Engineer: How does a binder grip a surface where acidic side chains surround small hydrophobic patches, spread over helices and loops? That is the problem posed by this site on an oxidoreductase probably involved in sulfite reduction. The binder is a nanobody, and numbering runs sequentially along each chain, with no antibody scheme.

The target: MPEVITKDGAIKQDSWVVVSRPEDGESLNMPEQPALIPADLWLAGKEHFEGRDDIGVWFDSHDEPEILEGLVNELPLIAVNFPKFADGRGYSIARLLRERFGYENELRAIGDVLLDQLQFMKRCGFDSYALREDKDASKAARALNFFSQGYQAATDTDVPLFRRRAS

The starting nanobody: QWQLVESGGGLVQAGGSLRLSCTASGFTVSLYTMGWYRQTAGNEREWVAFIAPSNITFYADSVKGRFTISRDNAKNTVYLQMNSLKPEDTAVYYCAAKTNIRVIFTKYWGQGTPVTVSS

This is the structural model for those sequences.
């Protein structure tokens, strides 16, 4: 199962599966697990998904989130794909979802998600991050929460300390 | 002004095939999600297949591998090829077009074409 980091620095595993866009003329095959499907296909097939609360959508960097205006809060999870870490369009999608369309549920970054981007993604409104499998989720979680790390150790108060304290 | 006219229904023996047609007027089928539904007496209409503007298709589990939805843009027509028909496929089949102007969903329906599959 892929590891997901929350904006609070926790590491979780969930069963959400990203469903690839089918080729032209092919059908969408739904897994039994909770699934993220392309947003336009969710919209086209909404009636197919009635009664399930485990269907979310993903946007690619070229997609227009406006197709879901007024509908975003029906979705328990929206993901934004970063095909390359330097692609800035995913941040614009996230800001539109949060600021213009009022999306209040979980927003996830997927794809080429790197440690150095997590703080900025958090500021853009992302709640969770699916790292590439070759990344250390524990290191990423600590990097995201650096303000909550570490406090001055006991060297500062009651320990008979070396010359530094005697001076 | 939007109209959908279904045709191609009829009586067929189990294991046989039928091809339903849905010709649209007043709009272009390739710009909307087009679909087929079916209804048996005393029950709600159930979806059968959709084709999105992107040409991606959706099928109900009960018809996967047997039915194929397709679109001919030059004829402004959507088809449902039904193979390996079973008695439980007996229903009135309806074509639908979904108009999706952002937050408003409206479906336009045809009159329906009856299909009877004899055992």
């Amino acid at each position: 199962m892929p590891e997901v980091i929350t904006k609070d620095g926790a590491i979780k595993q969930d069963s959400w599966v990203v469903v690839s866009r089918p080729e032209d003329g092919e059908s969408l095959n739904m897994p039994e697990q909770p699934a993220l499907i392309p947003a336009d296909l969710w919209l086209a097939g909404k009636e197919h998904f009635e009664g399930r609360d485990d269907i979310g959508v993903w946007f690619d960097s070229h997609d227009e989130p406006e197709i879901l205006e007024g509908l975003v809060n029906e979705l328990p999870l929206i993901a934004v794909n970063f095909p390359k870490f330097a692609d800035g369009r995913g941040y614009s999608i996230a800001r539109l979802l949060r600021e213009r369309f009022g999306y209040e549920n979980e927003l996830r970054a997927i794809g080429d998600v790197l440690l150095d981007q997590l703080q900025f993604m958090k500021r853009c409104g992302f709640d969770s991050y699916a790292l590439r499998e070759d990344k250390d989720a524990s290191k990423a979680a600590r990097a995201l929460n650096f303000f909550s790390q570490g406090y001055q150790a006991a060297t500062d108060t009651d320990v008979p300390l070396f010359r530094r304290r005697a001076s | 002004q939007w109209q959908l006219v279904e045709s191609g229904g009829g009586l067929v023996q189990a294991g046989g095939s039928l091809r339903l047609s849905c010709t649209a007027s007043g709009f272009t089928v390739s710009l909307y999600t087009m679909g087929w539904y079916r209804q048996t007496a005393g029950n709600e209409r159930e979806w059968v297949a959709f084709i999105a503007p992107s040409n991606i298709t959706f099928y109900a589990d009960s018809v996967k591998g047997r039915f194929t939805i397709s679109r001919d843009n030059a004829k402004n027509t959507v088809y449902l090829q039904m193979n390996s028909l079973k008695p439980e496929d007996t229903a009135v089949y309806y074509c639908a077009a979904k108009t999706n102007i952002r937050v408003i969903f409206t479906k336009y329906w045809g009159q329906g074409t009856p299909v009877t599959v004899s055992s």

Analyst: All structures and binding effects here come from computation, not measurement. Each variant is compared with the baseline, the best design so far.

Engineer: The first round pairs F50S in CDR2 with V103G in CDR3. Phe50 rests on the target's Gly45, and Val103 on its Gly70. Is the pair deleterious to binding?

Analyst: No, it is predicted to be advantageous, and both mutations enter the baseline. Ser50 only grazes target Ala44, while Gly103 makes a backbone-to-backbone hydrogen bond with target Glu69. The binder's Trp47 and Arg102 gain contacts with the target's Glu47 and Glu69, respectively. Glycine may let the loop approach more closely, though either mutation could be responsible.

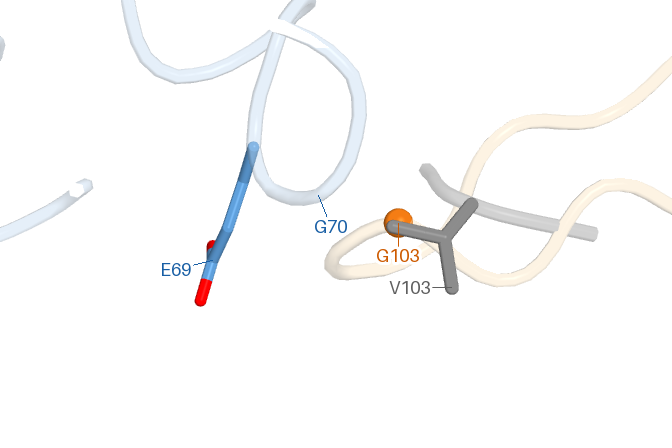
V103G beside target Glu69 and Gly70, with the old side chain gray, the new residue orange and the target's residues blue. The close-ups each come from a single predicted structure, whose polar contacts are dashed; the description keeps to bonds found in a majority of the models.

Engineer: Take N100S with G103Q in CDR3. Asn100 hydrogen-bonds to the target's backbone at Ile67, as Gly103 does at Glu69. Should these go into affinity maturation?

Analyst: No, they seem to undermine predicted binding severely. Ser100 finds no steady partner, Gln103 trades the backbone bond for contact with target Gly70 and Leu71, and binder Arg102 leaves target Glu69. The lost contacts probably loosen the loop.

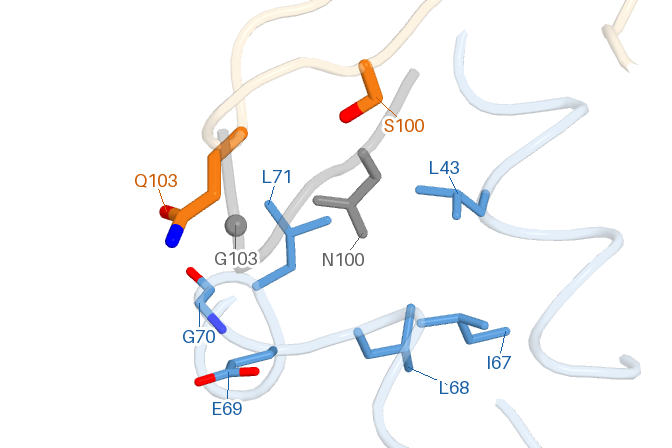
G103Q and N100S, with target Leu43 and Ile67 through Leu71.

Engineer: Consider N55H with I56K in CDR2. Asn55 hydrogen-bonds to target Asp24 and Gly25, and Ile56 lies against target Pro22 and Leu41. Is the pair tolerated without loss of affinity?

Analyst: No, predicted affinity falls sharply, and no reliable binding position emerges. A charge on that hydrophobic patch is a plausible cause, but the histidine may contribute.

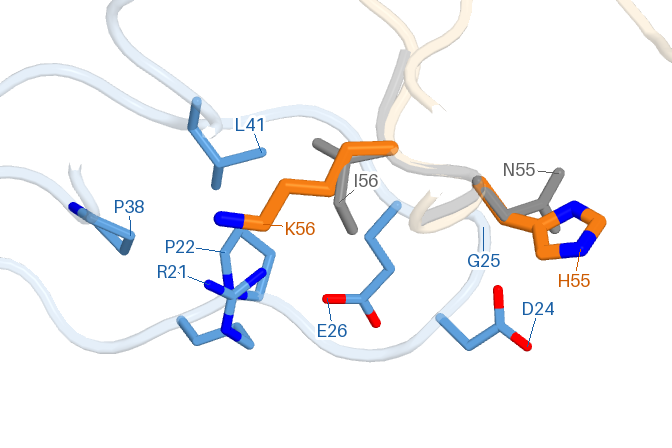
I56K and N55H overlaid on the baseline pose, near target Pro22, Asp24, Gly25 and Leu41.

Engineer: F58R replaces a CDR2 ring nestled among the target's Leu28, Leu41, Ala44 and Gly45. Does it favour binding or disfavour it?

Analyst: It strongly disfavours it in the prediction, and the nanobody cannot be placed with confidence. That nonpolar surface probably offers little to repay stripping water from a charged group.

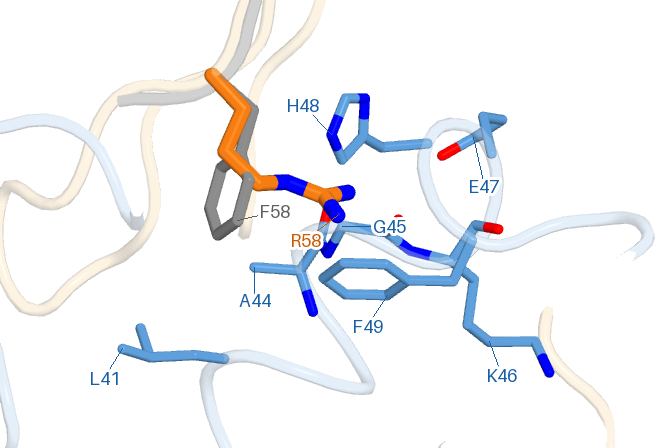
F58R overlaid on the baseline pose, near target Leu41, Ala44, Gly45 and Phe49.

Engineer: N55Y with F58T changes that same ring and the asparagine bonded to target Asp24 and Gly25. Does this make a better or a worse binder?

Analyst: A far worse one, as modelled, with no dependable pose. Threonine is probably too small to replace the ring, although its effect cannot be separated from the tyrosine's.

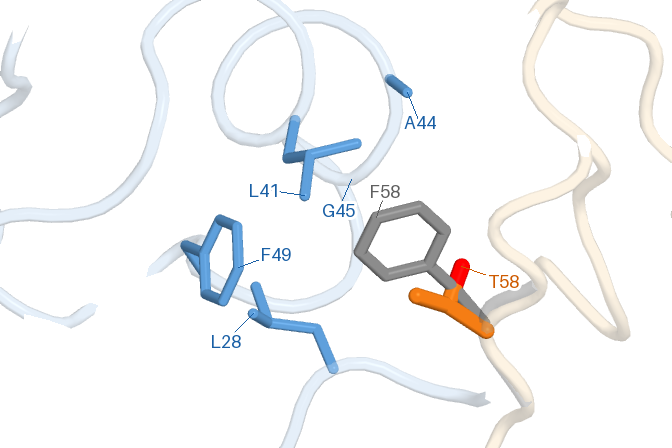
F58T overlaid on the baseline pose, among target Leu28, Leu41, Ala44, Gly45 and Phe49.

Engineer: I56K alone replaces the isoleucine touching target Pro22 and Leu41. Is it deleterious?

Analyst: Yes, it is predicted to be highly deleterious, leaving the binding position uncertain. Lysine therefore does harm without any change at binder position 55, probably because this patch needs a nonpolar partner.

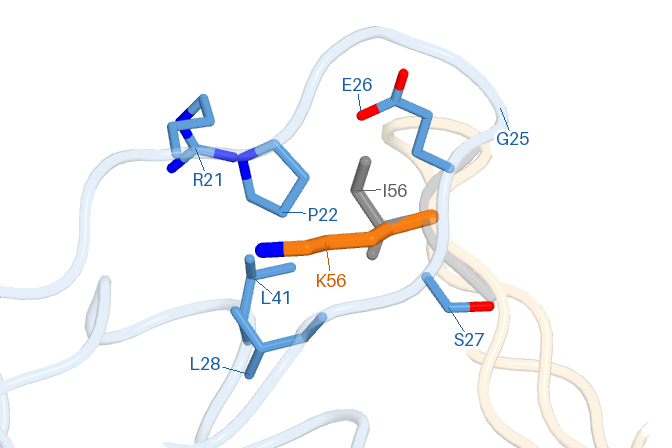
I56K overlaid on the baseline pose, near target Pro22, Glu26 and Leu41.

Engineer: I56R puts arginine at that same contact with target Pro22 and Leu41. Should it go into affinity maturation?

Analyst: No, it seems to undermine modelled binding badly, and no trustworthy pose results. The acidic residues nearby apparently cannot compensate for losing isoleucine's hydrophobic fit.

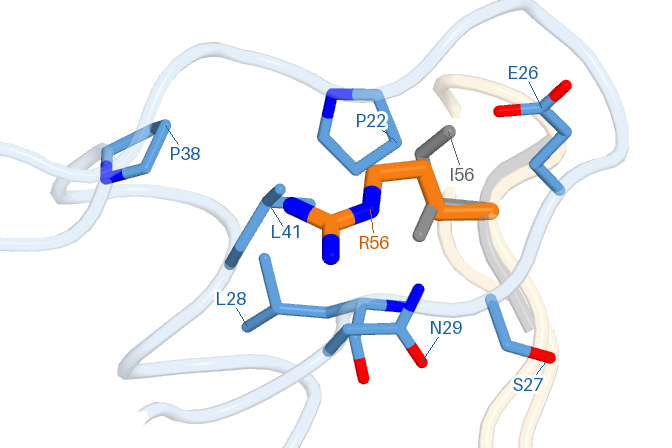
I56R overlaid on the baseline pose, near target Pro22, Leu28 and Leu41.

Engineer: K107E reverses a charge in CDR3, where Lys107 forms a salt bridge with target Glu47. Is it tolerated without loss of affinity?

Analyst: Yes, and predicted affinity even improves, so it joins the baseline. Glu107 has no steady target contact, and binder Asn55 lets go of target Asp24 and Gly25. However, binder Phe58 now reaches target His48 and Phe49, and the backbone of binder Tyr59 hydrogen-bonds to that histidine. Releasing the bridge may let the nanobody settle better against the helix, though the local contacts alone do not explain the gain.

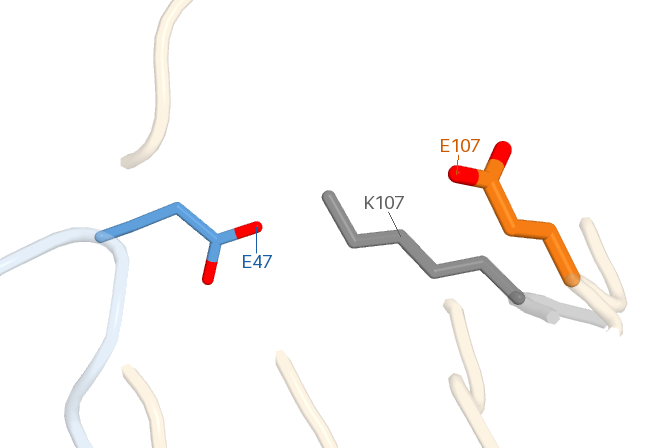
K107E with target Glu47.

Engineer: N100S now comes with R102S in CDR3. In this baseline, Asn100 bonds to the target's backbone at Ile67 and Glu69, and Arg102 just brushes that glutamate. Does the pair favour binding or disfavour it?

Analyst: It disfavours computed binding by a wide margin. Ser100 keeps only the bond to Glu69, which Ser102 still brushes. The binder's Ser50 and Ser54 gain hydrogen bonds to target Ala44 and Asp40, but its Phe58 and Tyr59 lose target His48. Serine may anchor position 100 poorly, though no round isolates it.

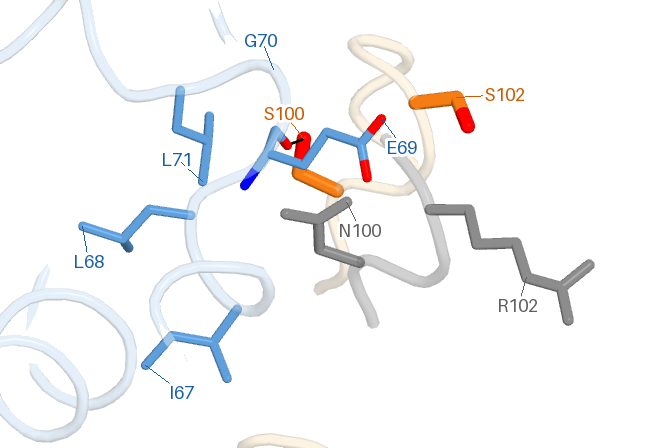
N100S and R102S beside target Ile67 through Leu71.

Engineer: Take A52L in CDR2 with K98R in CDR3. Ala52 lightly touches target Leu41 and Ala44, and Lys98 forms a salt bridge with target Glu47. Is the result a better or a worse binder?

Analyst: A much worse binder is predicted, with no convincing placement. Leucine may crowd the helix, or arginine may fit the salt bridge poorly.

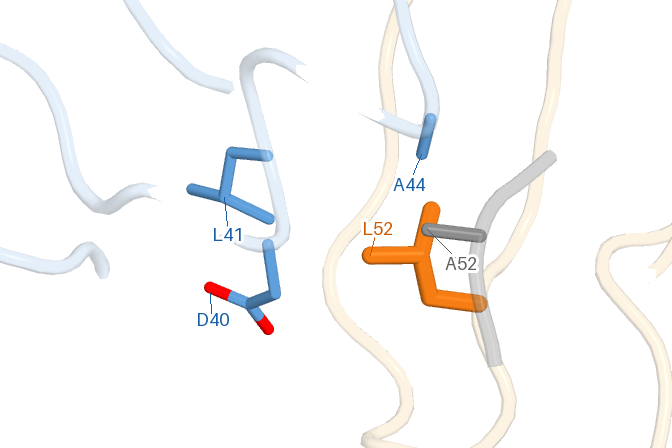
A52L with target Asp40, Leu41 and Ala44.

Engineer: K98D reverses the charge of that lysine paired with target Glu47. Is it deleterious?

Analyst: Yes, severely so in the prediction, which settles on no reliable pose. An acid facing Glu47 probably turns attraction into repulsion. The binder's Lys98 and Lys107 both start out bridging this glutamate, yet only position 98 seems to need its positive charge.

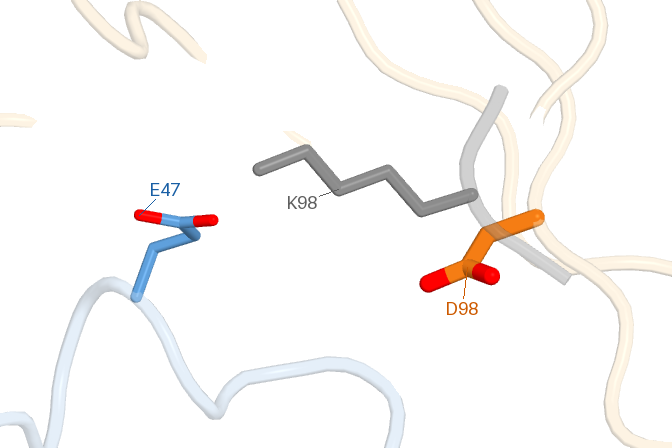
K98D with target Glu47.

Engineer: T57P in CDR2 comes with N100V. Thr57 has no steady target contact in this baseline, while Asn100 bonds to the target's backbone at Ile67 and Glu69. Should these go into affinity maturation?

Analyst: Yes, they seem to boost predicted binding, and both enter the baseline. Pro57 lies along target Gly25, Glu26 and Ser27, and Val100 meets target Leu43. Binder Asn55 regains target Asp24 and Gly25, while binder Phe105 leaves target Gly70. Proline may steady CDR2, and valine may replace hydrogen bonds with a hydrophobic contact that serine cannot supply. The credit belongs to the pair.

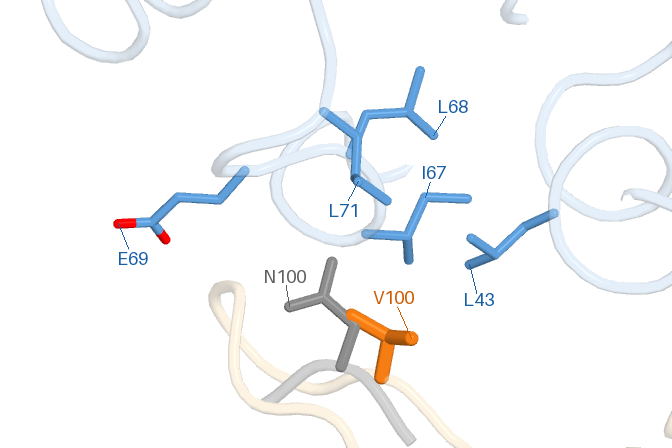
N100V with target Leu43, Ile67, Glu69 and Leu71.

Engineer: Consider N55D with G103L. Asn55 bonds to target Asp24 and Gly25, and Gly103 to the backbone of target Glu69. Are they tolerated without loss of affinity?

Analyst: No, affinity is expected to drop. Asp55 keeps the backbone bond to Gly25 but loses Asp24, plausibly through repulsion between acids. Leu103 touches target Glu69 and Gly70 but lacks glycine's backbone bond. Either loss could matter.

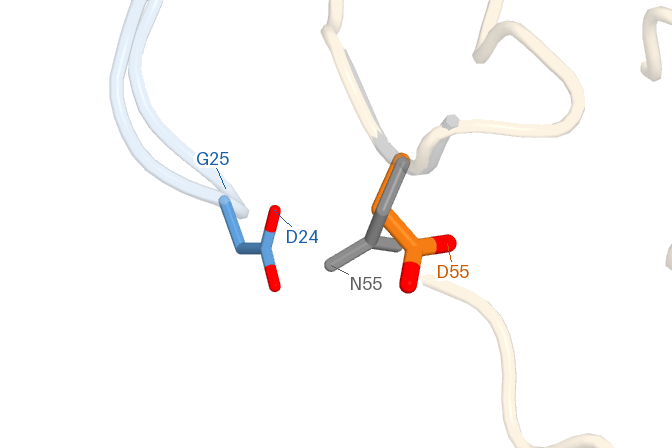
N55D with target Asp24 and Gly25.

Engineer: I56R is paired with Y59H in CDR2. Ile56 sits against target Pro22 and Leu41, and Tyr59's backbone bonds to target His48. Does this favour binding or disfavour it?

Analyst: It heavily disfavours modelled binding, and the pose is unresolved. I56R alone is damaging in an earlier baseline, so this says little about the histidine.

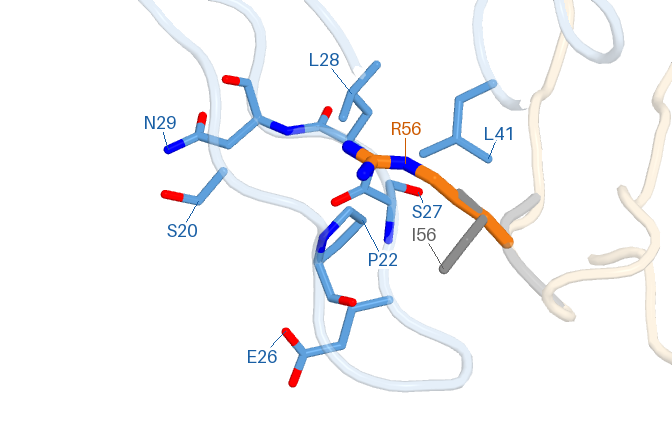
I56R overlaid on the baseline pose, near target Pro22, Glu26, Leu28 and Leu41.

Engineer: A52D changes the alanine that skims target Leu41 and Ala44. Does it make a better or a worse binder?

Analyst: A far worse one by prediction, without a credible pose. Aspartate probably brings both bulk and charge into a tight space near target Asp40.

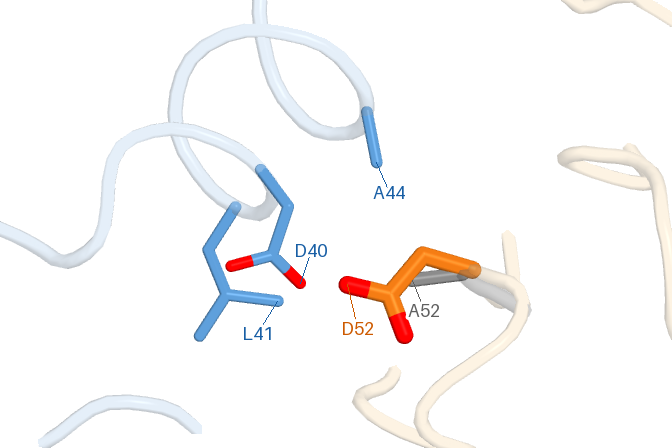
A52D overlaid on the baseline pose, with target Asp40, Leu41 and Ala44.

Engineer: A52V comes with R102N. Ala52 has that light contact with target Leu41 and Ala44, and Arg102 now leans on target Glu69. Is the pair deleterious?

Analyst: Yes, the computed loss is large. Val52 presses on target Ala44, and Asn102 has no steady partner. Binder Phe58 loses target Ala44 and Gly45, and binder Phe105 loses target Leu71. Even modest bulk at position 52 may push the helix away from Phe58, though removing the arginine could also contribute.

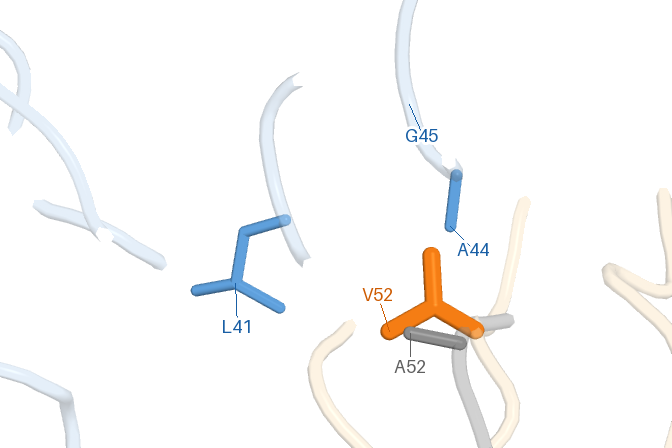
A52V with target Leu41, Ala44 and Gly45.

Engineer: Which design ranks best overall?

Analyst: The one carrying F50S, T57P, N100V, V103G and K107E. Its predicted binding is far better than the start's, and its interface is modelled with confidence.

Its sequence: QWQLVESGGGLVQAGGSLRLSCTASGFTVSLYTMGWYRQTAGNEREWVASIAPSNIPFYADSVKGRFTISRDNAKNTVYLQMNSLKPEDTAVYYCAAKTVIRGIFTEYWGQGTPVTVSS

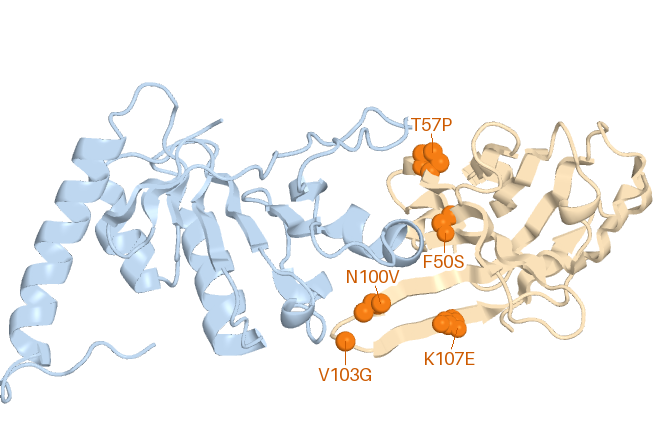
The whole final complex, with the target pale blue, the binder pale orange and the side chains that differ from the start as orange spheres.

Engineer: What does this target want from a binder?

Analyst: The predictions favour a hydrophobic centre in CDR2, with Ile56 against target Pro22 and Leu41, and Phe58 spanning target Leu28 and the helix face from Leu41 to Phe49. Beside these they favour a small Ala52 and, on evidence from paired mutations, Ser50, Pro57 and a neutral Asn55 facing target Asp24.

In CDR3 they favour a positive Lys98 for target Glu47, which the framework's Tyr37 and Trp47 also contact, but glutamate over lysine at 107. Paired mutations also point to a nonpolar Val100 against target Leu43, with Arg102 and a compact Gly103 at target Glu69.

They argue against positive charge at binder positions 56 and 58, acids at 52 and 98, and probably bulk at 52 or 103 and serine at 100. Although the site is acidic, positive charge appears useful only where it has a well-placed partner and leaves the hydrophobic contacts intact.